# A nanobody against an archaeal Lrp/AsnC regulator

## The starting design and how it sits

The target is an archaeal transcriptional regulator of the Lrp/AsnC family, possibly a single domain of it. The binder is a 122-residue nanobody, numbered sequentially rather than by an antibody scheme.

Target sequence: MADKNQWKAFVLIKFGTSTHLNFARLTKEKIAKIERVKEVYGVFGRHDIIARVEAPSLESLASLIADKIRSIPGIISTETLVVGF

Starting nanobody: QVQLQESGGGLVQAGGSLRLSCAASGNTFNILAMGWYRQAPGKEREFVASITSSGRTNYADSVKGRFTISRDNAKNTVYLQMNSLKPEDTAVYYCAVWKLYIGGLLRIKDYWGQGTQVTVSS

This is the structural model for those sequences.
């Protein structure tokens, strides 16, 4: 059944003390393979990765962040900006 | 804002059981999910289990069948029943919540407790 009600968000991701580009690239690849992750970018600045995600509910967004993204070793924080308009 | 207090950690022999509790207090509105993570010495923090406000659960493969997450929505408390404990389960266990935060734009933010030590001896 097609789901027309999708919540969209950007997940801002920060790594720990590791600064190796190889670790960053491997982590980006892991995130890109997660169901509901639509785009993933490595970035420079306050965060290390930005992921665009979609889910059928706010609860599903939270579960995606907790279970699939925050569970990846080396990620020390996430902040999720929910698309409002 | 929200504050988390873990309890129930301690020393237990291999094969034993412990029940961890995490009570959320302060601003407890709009909690979407709660979960448990652990960090052993010299290792990175890892996911253990999560439960959503609707009761949907998820577990790390290493704990499936041995650990059970549950919650009491009225008390904003999450529990972790840990059975058949192994020395490899020794870690500091952290509670976390994912909460809808409204401060201008809409955000999902995570909040963490201070952790409780679980030590499993052989």
């Amino acid at each position: 059944m097609a789901d027309k009600n999708q919540w969209k968000a950007f997940v801002l991701i920060k790594f720990g003390t590791s600064t190796h580009l190889n670790f960053a690239r491997l982590t980006k690849e892991k995130i890109a393979k997660i169901e509901r992750v639509k785009e993933v970018y490595g970035v420079f600045g306050r965060h290390d990765i930005i992921a665009r995600v979609e889910a059928p509910s706010l609860e599903s967004l939270a579960s995606l962040i907790a279970d699939k993204i925050r569970s990846i070793p080396g990620i020390i924080s996430t902040e999720t900006l929910v698309v409002g308009f | 804002q929200v504050q988390l207090q873990e309890s129930g950690g301690g020393l237990v022999q291999a094969g034993g059981s412990l029940r961890l509790s995490c009570a959320a207090s302060g601003n407890t509105f709009n909690i979407l999910a709660m979960g448990w993570y652990r960090q052993a010495p010299g290792k990175e923090r890892e996911f253990v289990a999560s439960i959503t406000s609707s009761g949907r659960t998820n577990y790390a493969d290493s704990v499936k069948g041995r650990f059970t997450i549950s919650r009491d929505n009225a008390k904003n408390t999450v529990y972790l029943q840990m059975n058949s404990l192994k020395p490899e389960d020794t870690a500091v266990y952290y509670c976390a919540v994912w909460k809808l935060y409204i401060g201008g734009l809409l955000r999902i933010k995570d909040y963490w407790g201070q952790g409780t030590q679980v030590t499993v001896s052989s």

All structures here, and every gain, loss or tie, are computed estimates rather than measurements.

The nanobody covers a target helix, running from Leu58 to Arg70, and the strand beside it. Binder Leu32 in CDR1 rests on target Leu58 and Ala62. In CDR2, Ser53 and Ser54 hydrogen-bond to target Glu59, and Ser50 and Asn58 to target Asp67. CDR3 pairs with the strand through the backbones of Leu106 and Ile108, while its Arg107 and Asp110 form salt bridges with target Glu79 and Arg70, respectively. Framework aromatics cover the end of the helix.

Each step changes the reference, the best design so far, and is compared with it. Changes are carried forward only when they produce a new reference.

## The strand edge and the helix face

Step 1 makes L106G in CDR3, and predicted affinity falls. Glycine keeps the backbone hydrogen bond to target Val82 but gives up leucine's packing there. Binder Leu100 also leaves target Leu58, and a new contact between binder Leu105 and target Phe85 apparently does not compensate.

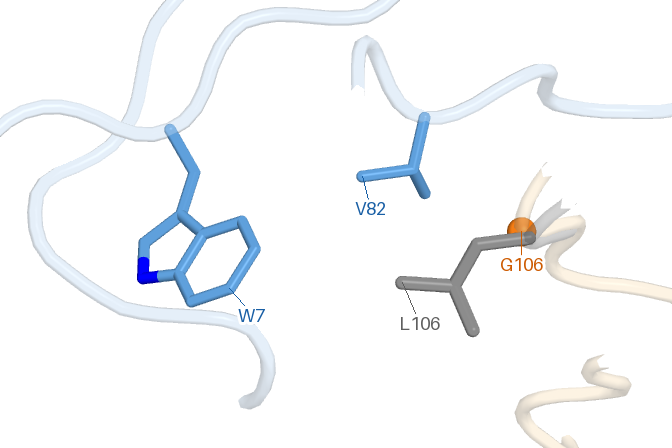
L106G near target Trp7 and Val82, with the old side chain gray, the new one orange and target residues blue. The close-ups each come from a single predicted structure, whose polar contacts are dashed; some don't hold up in repeat predictions, and the text doesn't count them.

Step 2, T52Y in CDR2, brings a predicted loss. Threonine packed on target Glu59; tyrosine also reaches Ala62 and Ser63 and hydrogen-bonds to Asp67. However, binder Ser53 and Ser54 lose hydrogen bonds to Glu59, and binder Leu32 loses target Leu58. The large ring probably displaces its neighbours.

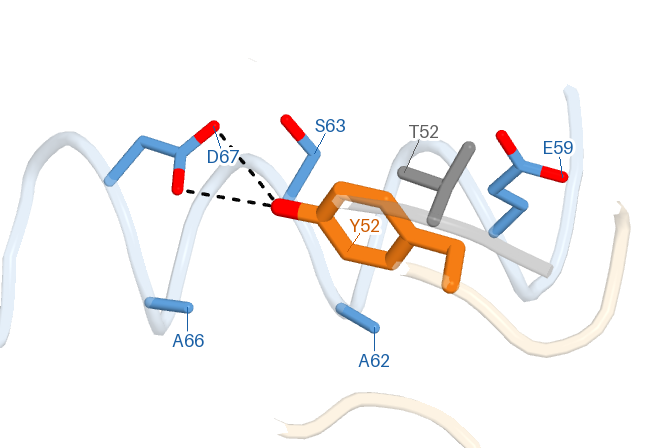
T52Y with target Glu59, Ala62, Ser63, Ala66 and Asp67.

Step 3 combines N58R in CDR2 with I108N in CDR3, and ranks far lower. No reliable pose emerges. Binder Asn58 had bonded to target Asp67, and Ile108 had packed among target Leu61, Ile65, Thr80 and Val82. A polar amide should suit that greasy patch poorly, but either change could be responsible.

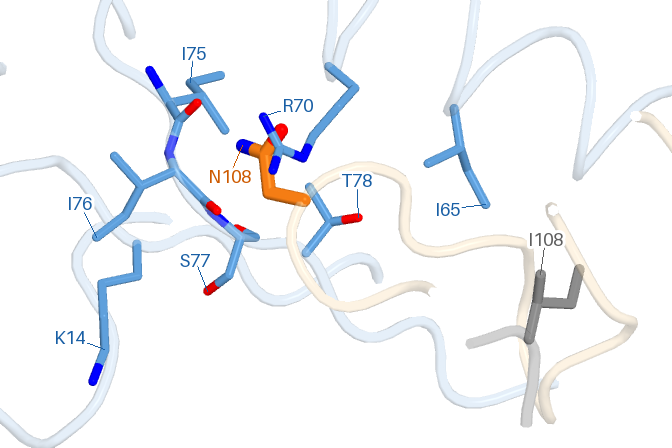
I108N laid onto the earlier design's pose, with target Ile65, Arg70, Ile76 and Thr78 among the residues drawn.

With S54Y and N58R in step 4, predicted affinity drops sharply. The binder's placement is again uncertain. Both changes put long side chains where short ones bonded to the target's acids, Glu59 and Asp67. Arginine's favourable charge may not be enough without the right geometry, though it is never tested alone.

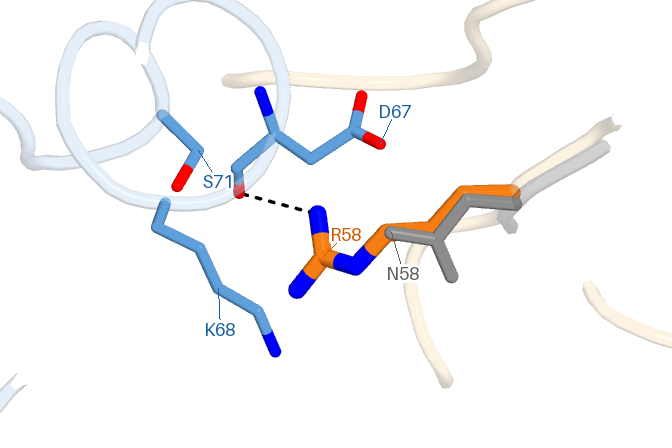
N58R with target Asp67, Lys68 and Ser71.

Step 5 makes L32V in CDR1, for a large predicted loss. Leucine lay against target Leu58 and Ala62, and the valine variant has no dependable pose. Valine is also hydrophobic, so its shorter reach or its branching near the backbone is the likely problem.

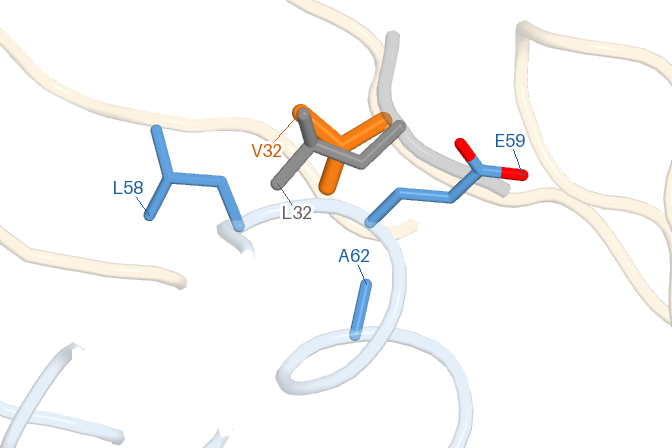
L32V with target Leu58, Glu59 and Ala62.

## CDR3 between helix and strand

In step 6, K109P and D110E together leave predicted binding greatly reduced. The complex cannot be modelled with confidence. Binder Lys109 had no steady target contact, while Asp110 paired with target Arg70. Glutamate preserves the charge, whereas proline restricts the backbone and could distort the strand pairing, but the effects are not separated.

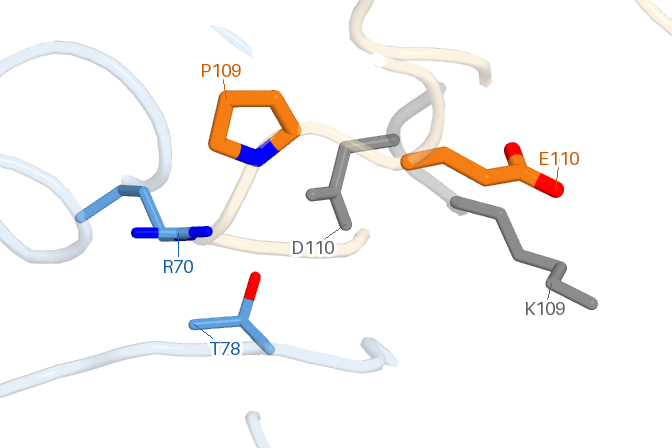
D110E and K109P laid onto the earlier design's pose, with target Arg70 and Thr78.

Step 7 tries D110T alone, and predicted affinity decreases steeply. There is no trustworthy pose to inspect, but neutral threonine cannot form the salt bridge to target Arg70. That charge pair appears to be an anchor.

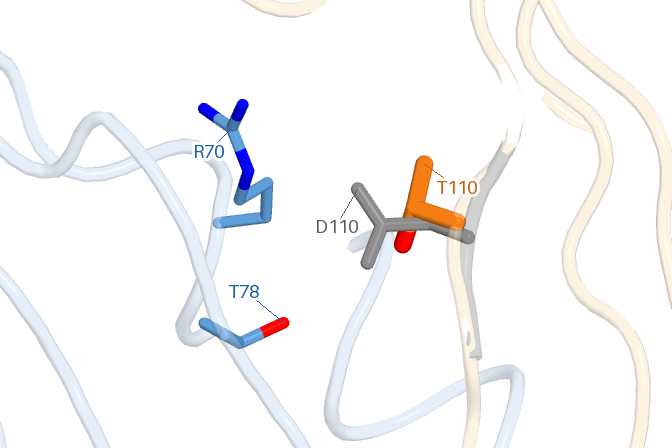
D110T laid onto the earlier design's pose, with target Arg70 and Thr78.

Step 8, I108L, ranks lower. Leucine retains the backbone bond to target Thr80 and the packing on Leu61 and Thr80, but trades Ile65 and Val82 for Ala62. Since the two side chains are isomers, this patch seems to select for shape as well as hydrophobicity.

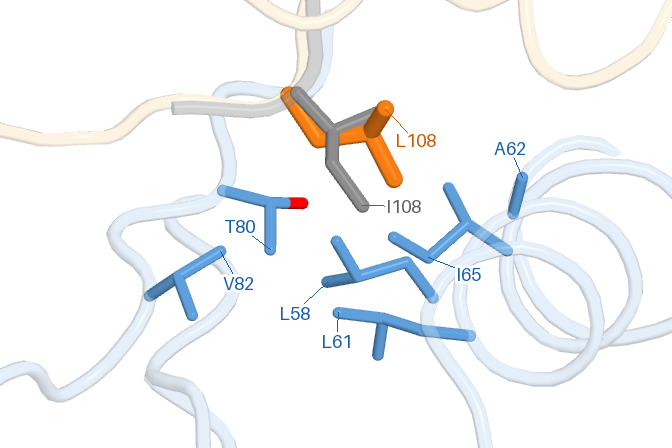
I108L with target Leu58, Leu61, Ala62, Ile65, Thr80 and Val82.

## The middle of the helix and the adjoining strand

Step 9 makes S50T in CDR2, and predicted binding is essentially unchanged. Threonine's hydroxyl bonds to target Asp67 as serine's did, while binder Phe47 stops packing on that aspartate. The added methyl offers no evident advantage, and Ser50 stays.

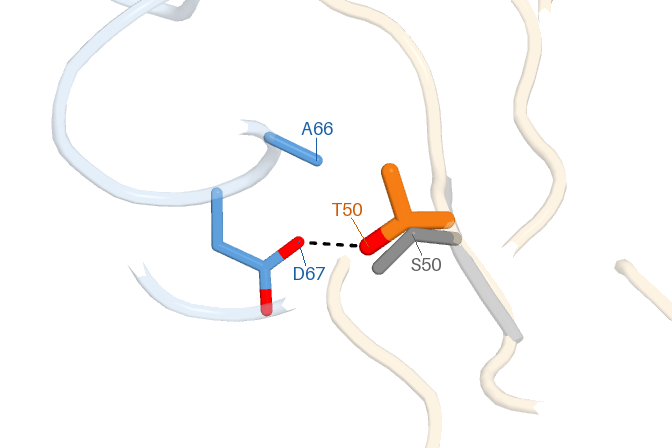
S50T with target Ala66 and Asp67.

With A33V in CDR1, step 10 sees predicted affinity rise. Alanine only grazed target Ala62; valine packs against it, and binder Ile108 now reaches it too. A slightly larger nonpolar group plausibly fills the space above this small helix residue. The variant becomes the reference.

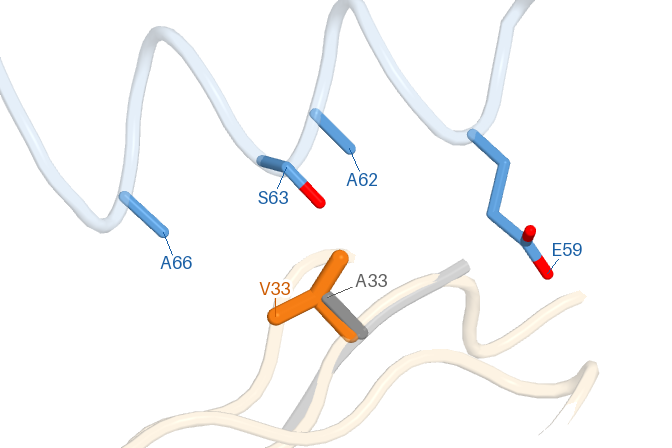
A33V with target Glu59, Ala62, Ser63 and Ala66.

Step 11 pairs T52K with I108N and ranks far lower. No convincing arrangement is found. Lysine might complement target Glu59, but it is much longer than the threonine that packed there, and asparagine again replaces the nonpolar side chain between helix and strand. Their shares of the loss are unknown.

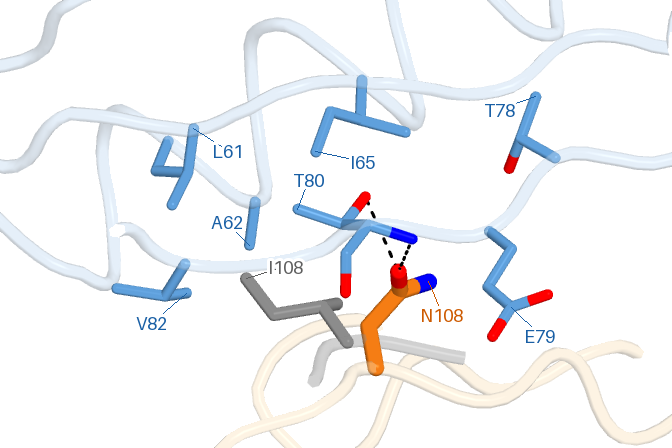
I108N with target Leu61, Ala62, Ile65, Thr80 and Val82 among the residues drawn.

Step 12, R56W in CDR2 with I108T, gives a large predicted loss. The pose is unresolved here too. Binder Arg56 only brushed target Ser63, whereas Ile108 was extensively packed. Threonine keeps isoleucine's branching but is smaller and polar, making it the likelier cause, though tryptophan is not ruled out.

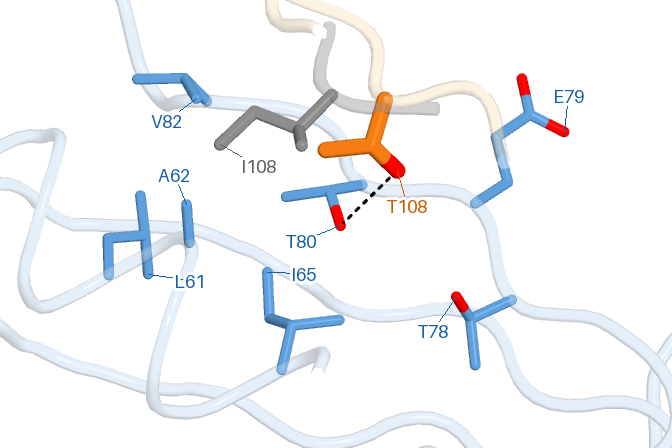
I108T with target Leu61, Ala62, Ile65, Thr80 and Val82 among the residues drawn.

## Along CDR3 and its neighbouring loops

For L100G and K109Y in step 13, predicted affinity decreases. Tyrosine packs on and hydrogen-bonds to target Glu79, which lysine hardly reached, and binder Arg56 gains a bond to target Ser63. Glycine gives up leucine's contact with target Leu58. Lost packing or a looser loop may outweigh the additions.

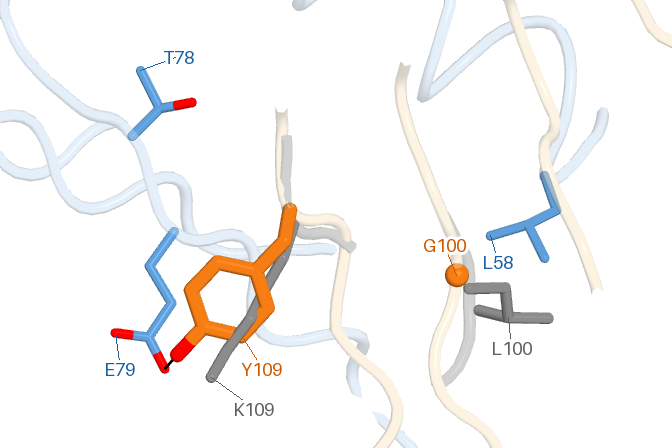
K109Y and L100G with target Leu58, Thr78 and Glu79.

Step 14 combines L106G with D110E, and predicted binding is improved. In the reference, binder Asp110 paired with target Arg70 and hydrogen-bonded to Thr78. The longer glutamate keeps both, adds a bond to the Thr78 backbone, and packs on Arg70, Ser77 and Thr78. Gly106 retains its backbone bond to target Val82 without the packing, while binder Leu100 and Ile108 loosen from target Leu58 and Ala62, respectively.

Because L106G alone lost ground in step 1, glutamate is the probable source of the gain, which would also point to proline as the trouble in step 6. D110E is never tested alone, however. Both changes enter the new reference.

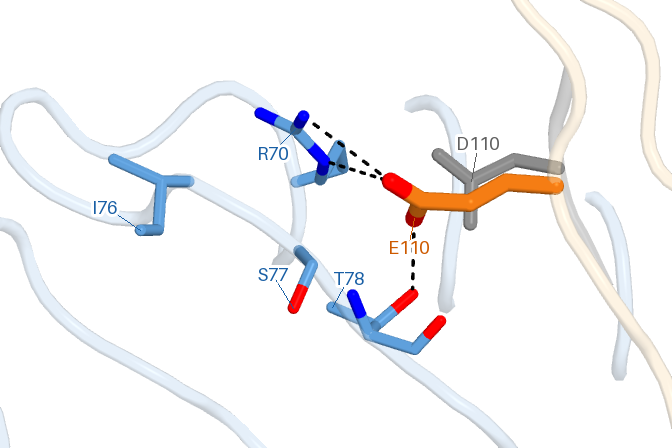
D110E with target Arg70, Ile76, Ser77 and Thr78.

Step 15 makes R107H, and predicted affinity falls. Histidine still packs on target Leu81 but, being shorter and mostly neutral, lacks arginine's salt bridge to Glu79. Binder Ile108 also shifts from target Ile65 to Ala62. Either difference could contribute.

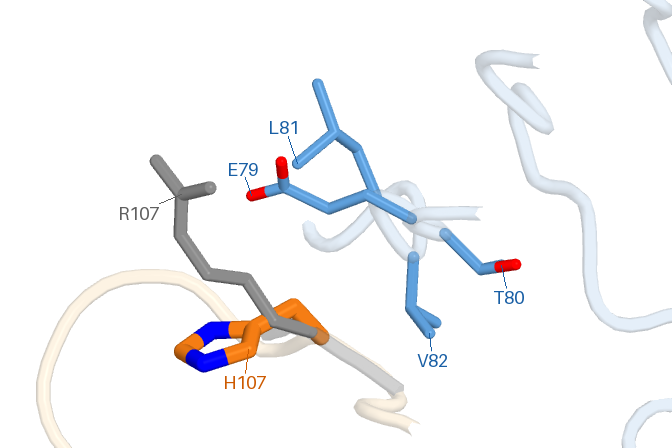
R107H with target Glu79, Thr80, Leu81 and Val82.

V33L and L100E, in step 16, produce a large predicted loss. Leu33 extends beyond target Ala62 to Ser63 and Ala66, but binder Ile108 loses target Ile65, suggesting that the extra bulk disturbs the fit. Glu100, like the leucine before it, only skims target Leu58, and its charge may add a cost.

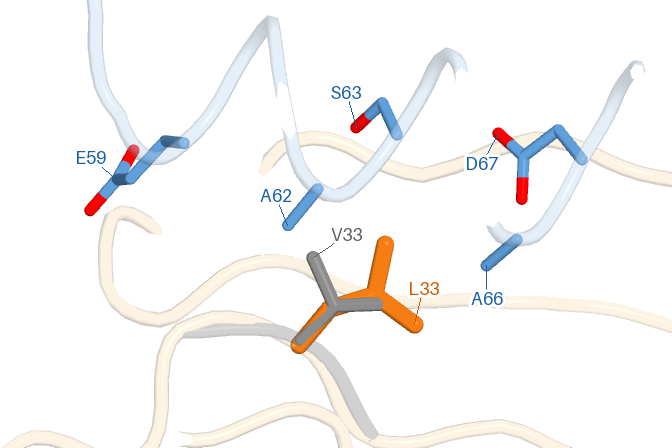
V33L with target Glu59, Ala62, Ser63, Ala66 and Asp67.

Step 17 introduces S53R and L100V, with predicted affinity about level. Arginine loses serine's hydrogen bonds to target Glu59 and scarcely meets it, while Val100 remains marginal at target Leu58. The contacts do not explain why losing those bonds costs so little. The reference stands.

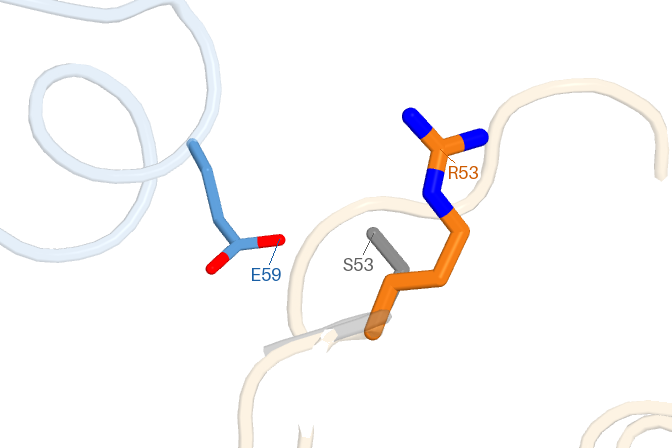
S53R with target Glu59.

In step 18, L100E with I108V ranks lower. Glu100 now packs on target Leu58. Val108 moves there too, abandoning isoleucine's contacts with target Leu61, Ile65, Thr80 and Val82, including the backbone bond. That shift plausibly explains the loss, although neither change is isolated.

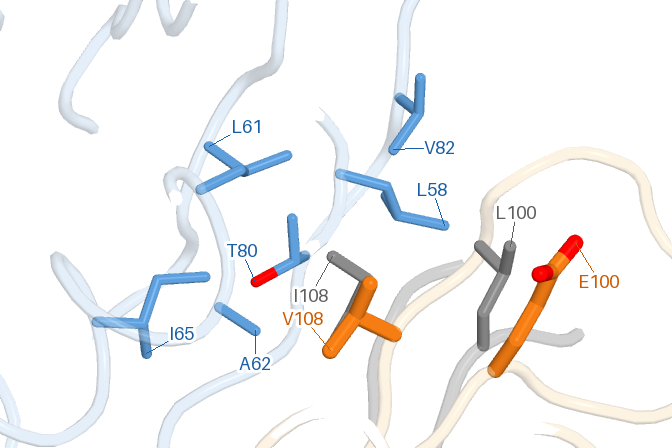
I108V and L100E with target Leu58, Leu61, Ala62, Ile65, Thr80 and Val82.

Step 19 makes G55L in CDR2 and W98F in CDR3, for a predicted gain. Position 55 has no steady target contact before or after. Phenylalanine keeps tryptophan's packing on target Ala66 and Arg70 and adds Ile65, while binder Tyr37 gains target Arg70 and Ile108 regains target Ala62. The smaller ring may allow closer seating, though Leu55 could act through loop shape. Both changes are kept.

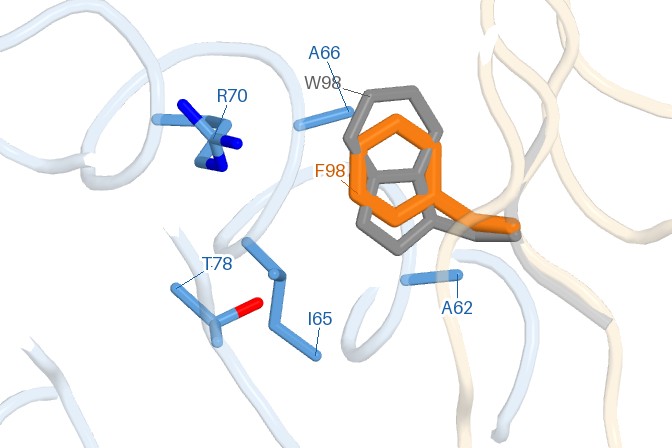
W98F with target Ala62, Ile65, Ala66, Arg70 and Thr78.

## The final complex and what the target wants

The best design is that of step 19, carrying A33V, G55L, W98F, L106G and D110E. It ranks far higher than the start, and its predicted interface is confident.

Final nanobody: QVQLQESGGGLVQAGGSLRLSCAASGNTFNILVMGWYRQAPGKEREFVASITSSLRTNYADSVKGRFTISRDNAKNTVYLQMNSLKPEDTAVYYCAVFKLYIGGLGRIKEYWGQGTQVTVSS

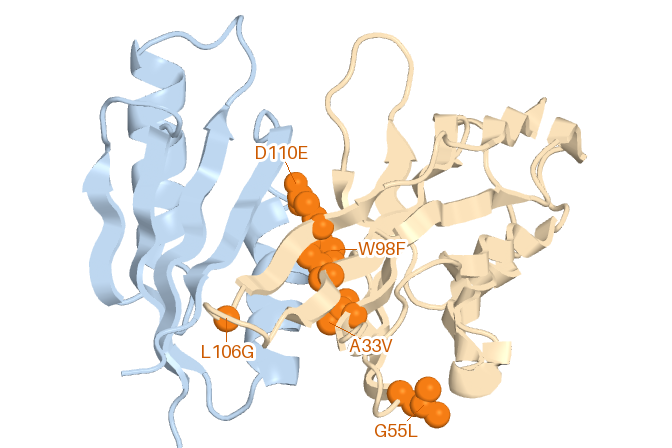
The final complex, with the target pale blue, the binder pale orange and side chains that differ from the start as orange spheres.

The predictions favor a closely fitted nonpolar core. Binder position 108 prefers isoleucine among target Leu61, Ala62, Ile65, Thr80 and Val82. Leu32 and Val33 cover the helix around target Ala62, and an aromatic at 98, phenylalanine in the best design, lies on target Ile65, Ala66 and Arg70.

Around that core, they favor an acid at binder position 110 facing target Arg70, probably glutamate for its fuller contact with Thr78. Backbone bonds from binder 106 and 108 hold the target strand. Arginine is preferred to histidine at 107, although its salt bridge is absent from the final model. Short polar residues at binder 50, 52, 54 and 58 suit target Glu59 and Asp67, while 53 appears more tolerant.

The predictions argue against shortening Leu32, neutralising 110, placing a large ring at 52 or replacing Ile108. Proline at 109, leucine at 33 and arginine at 58 are also suspect, though seen only in paired changes. Added contacts tend to help when the neighbouring ones survive.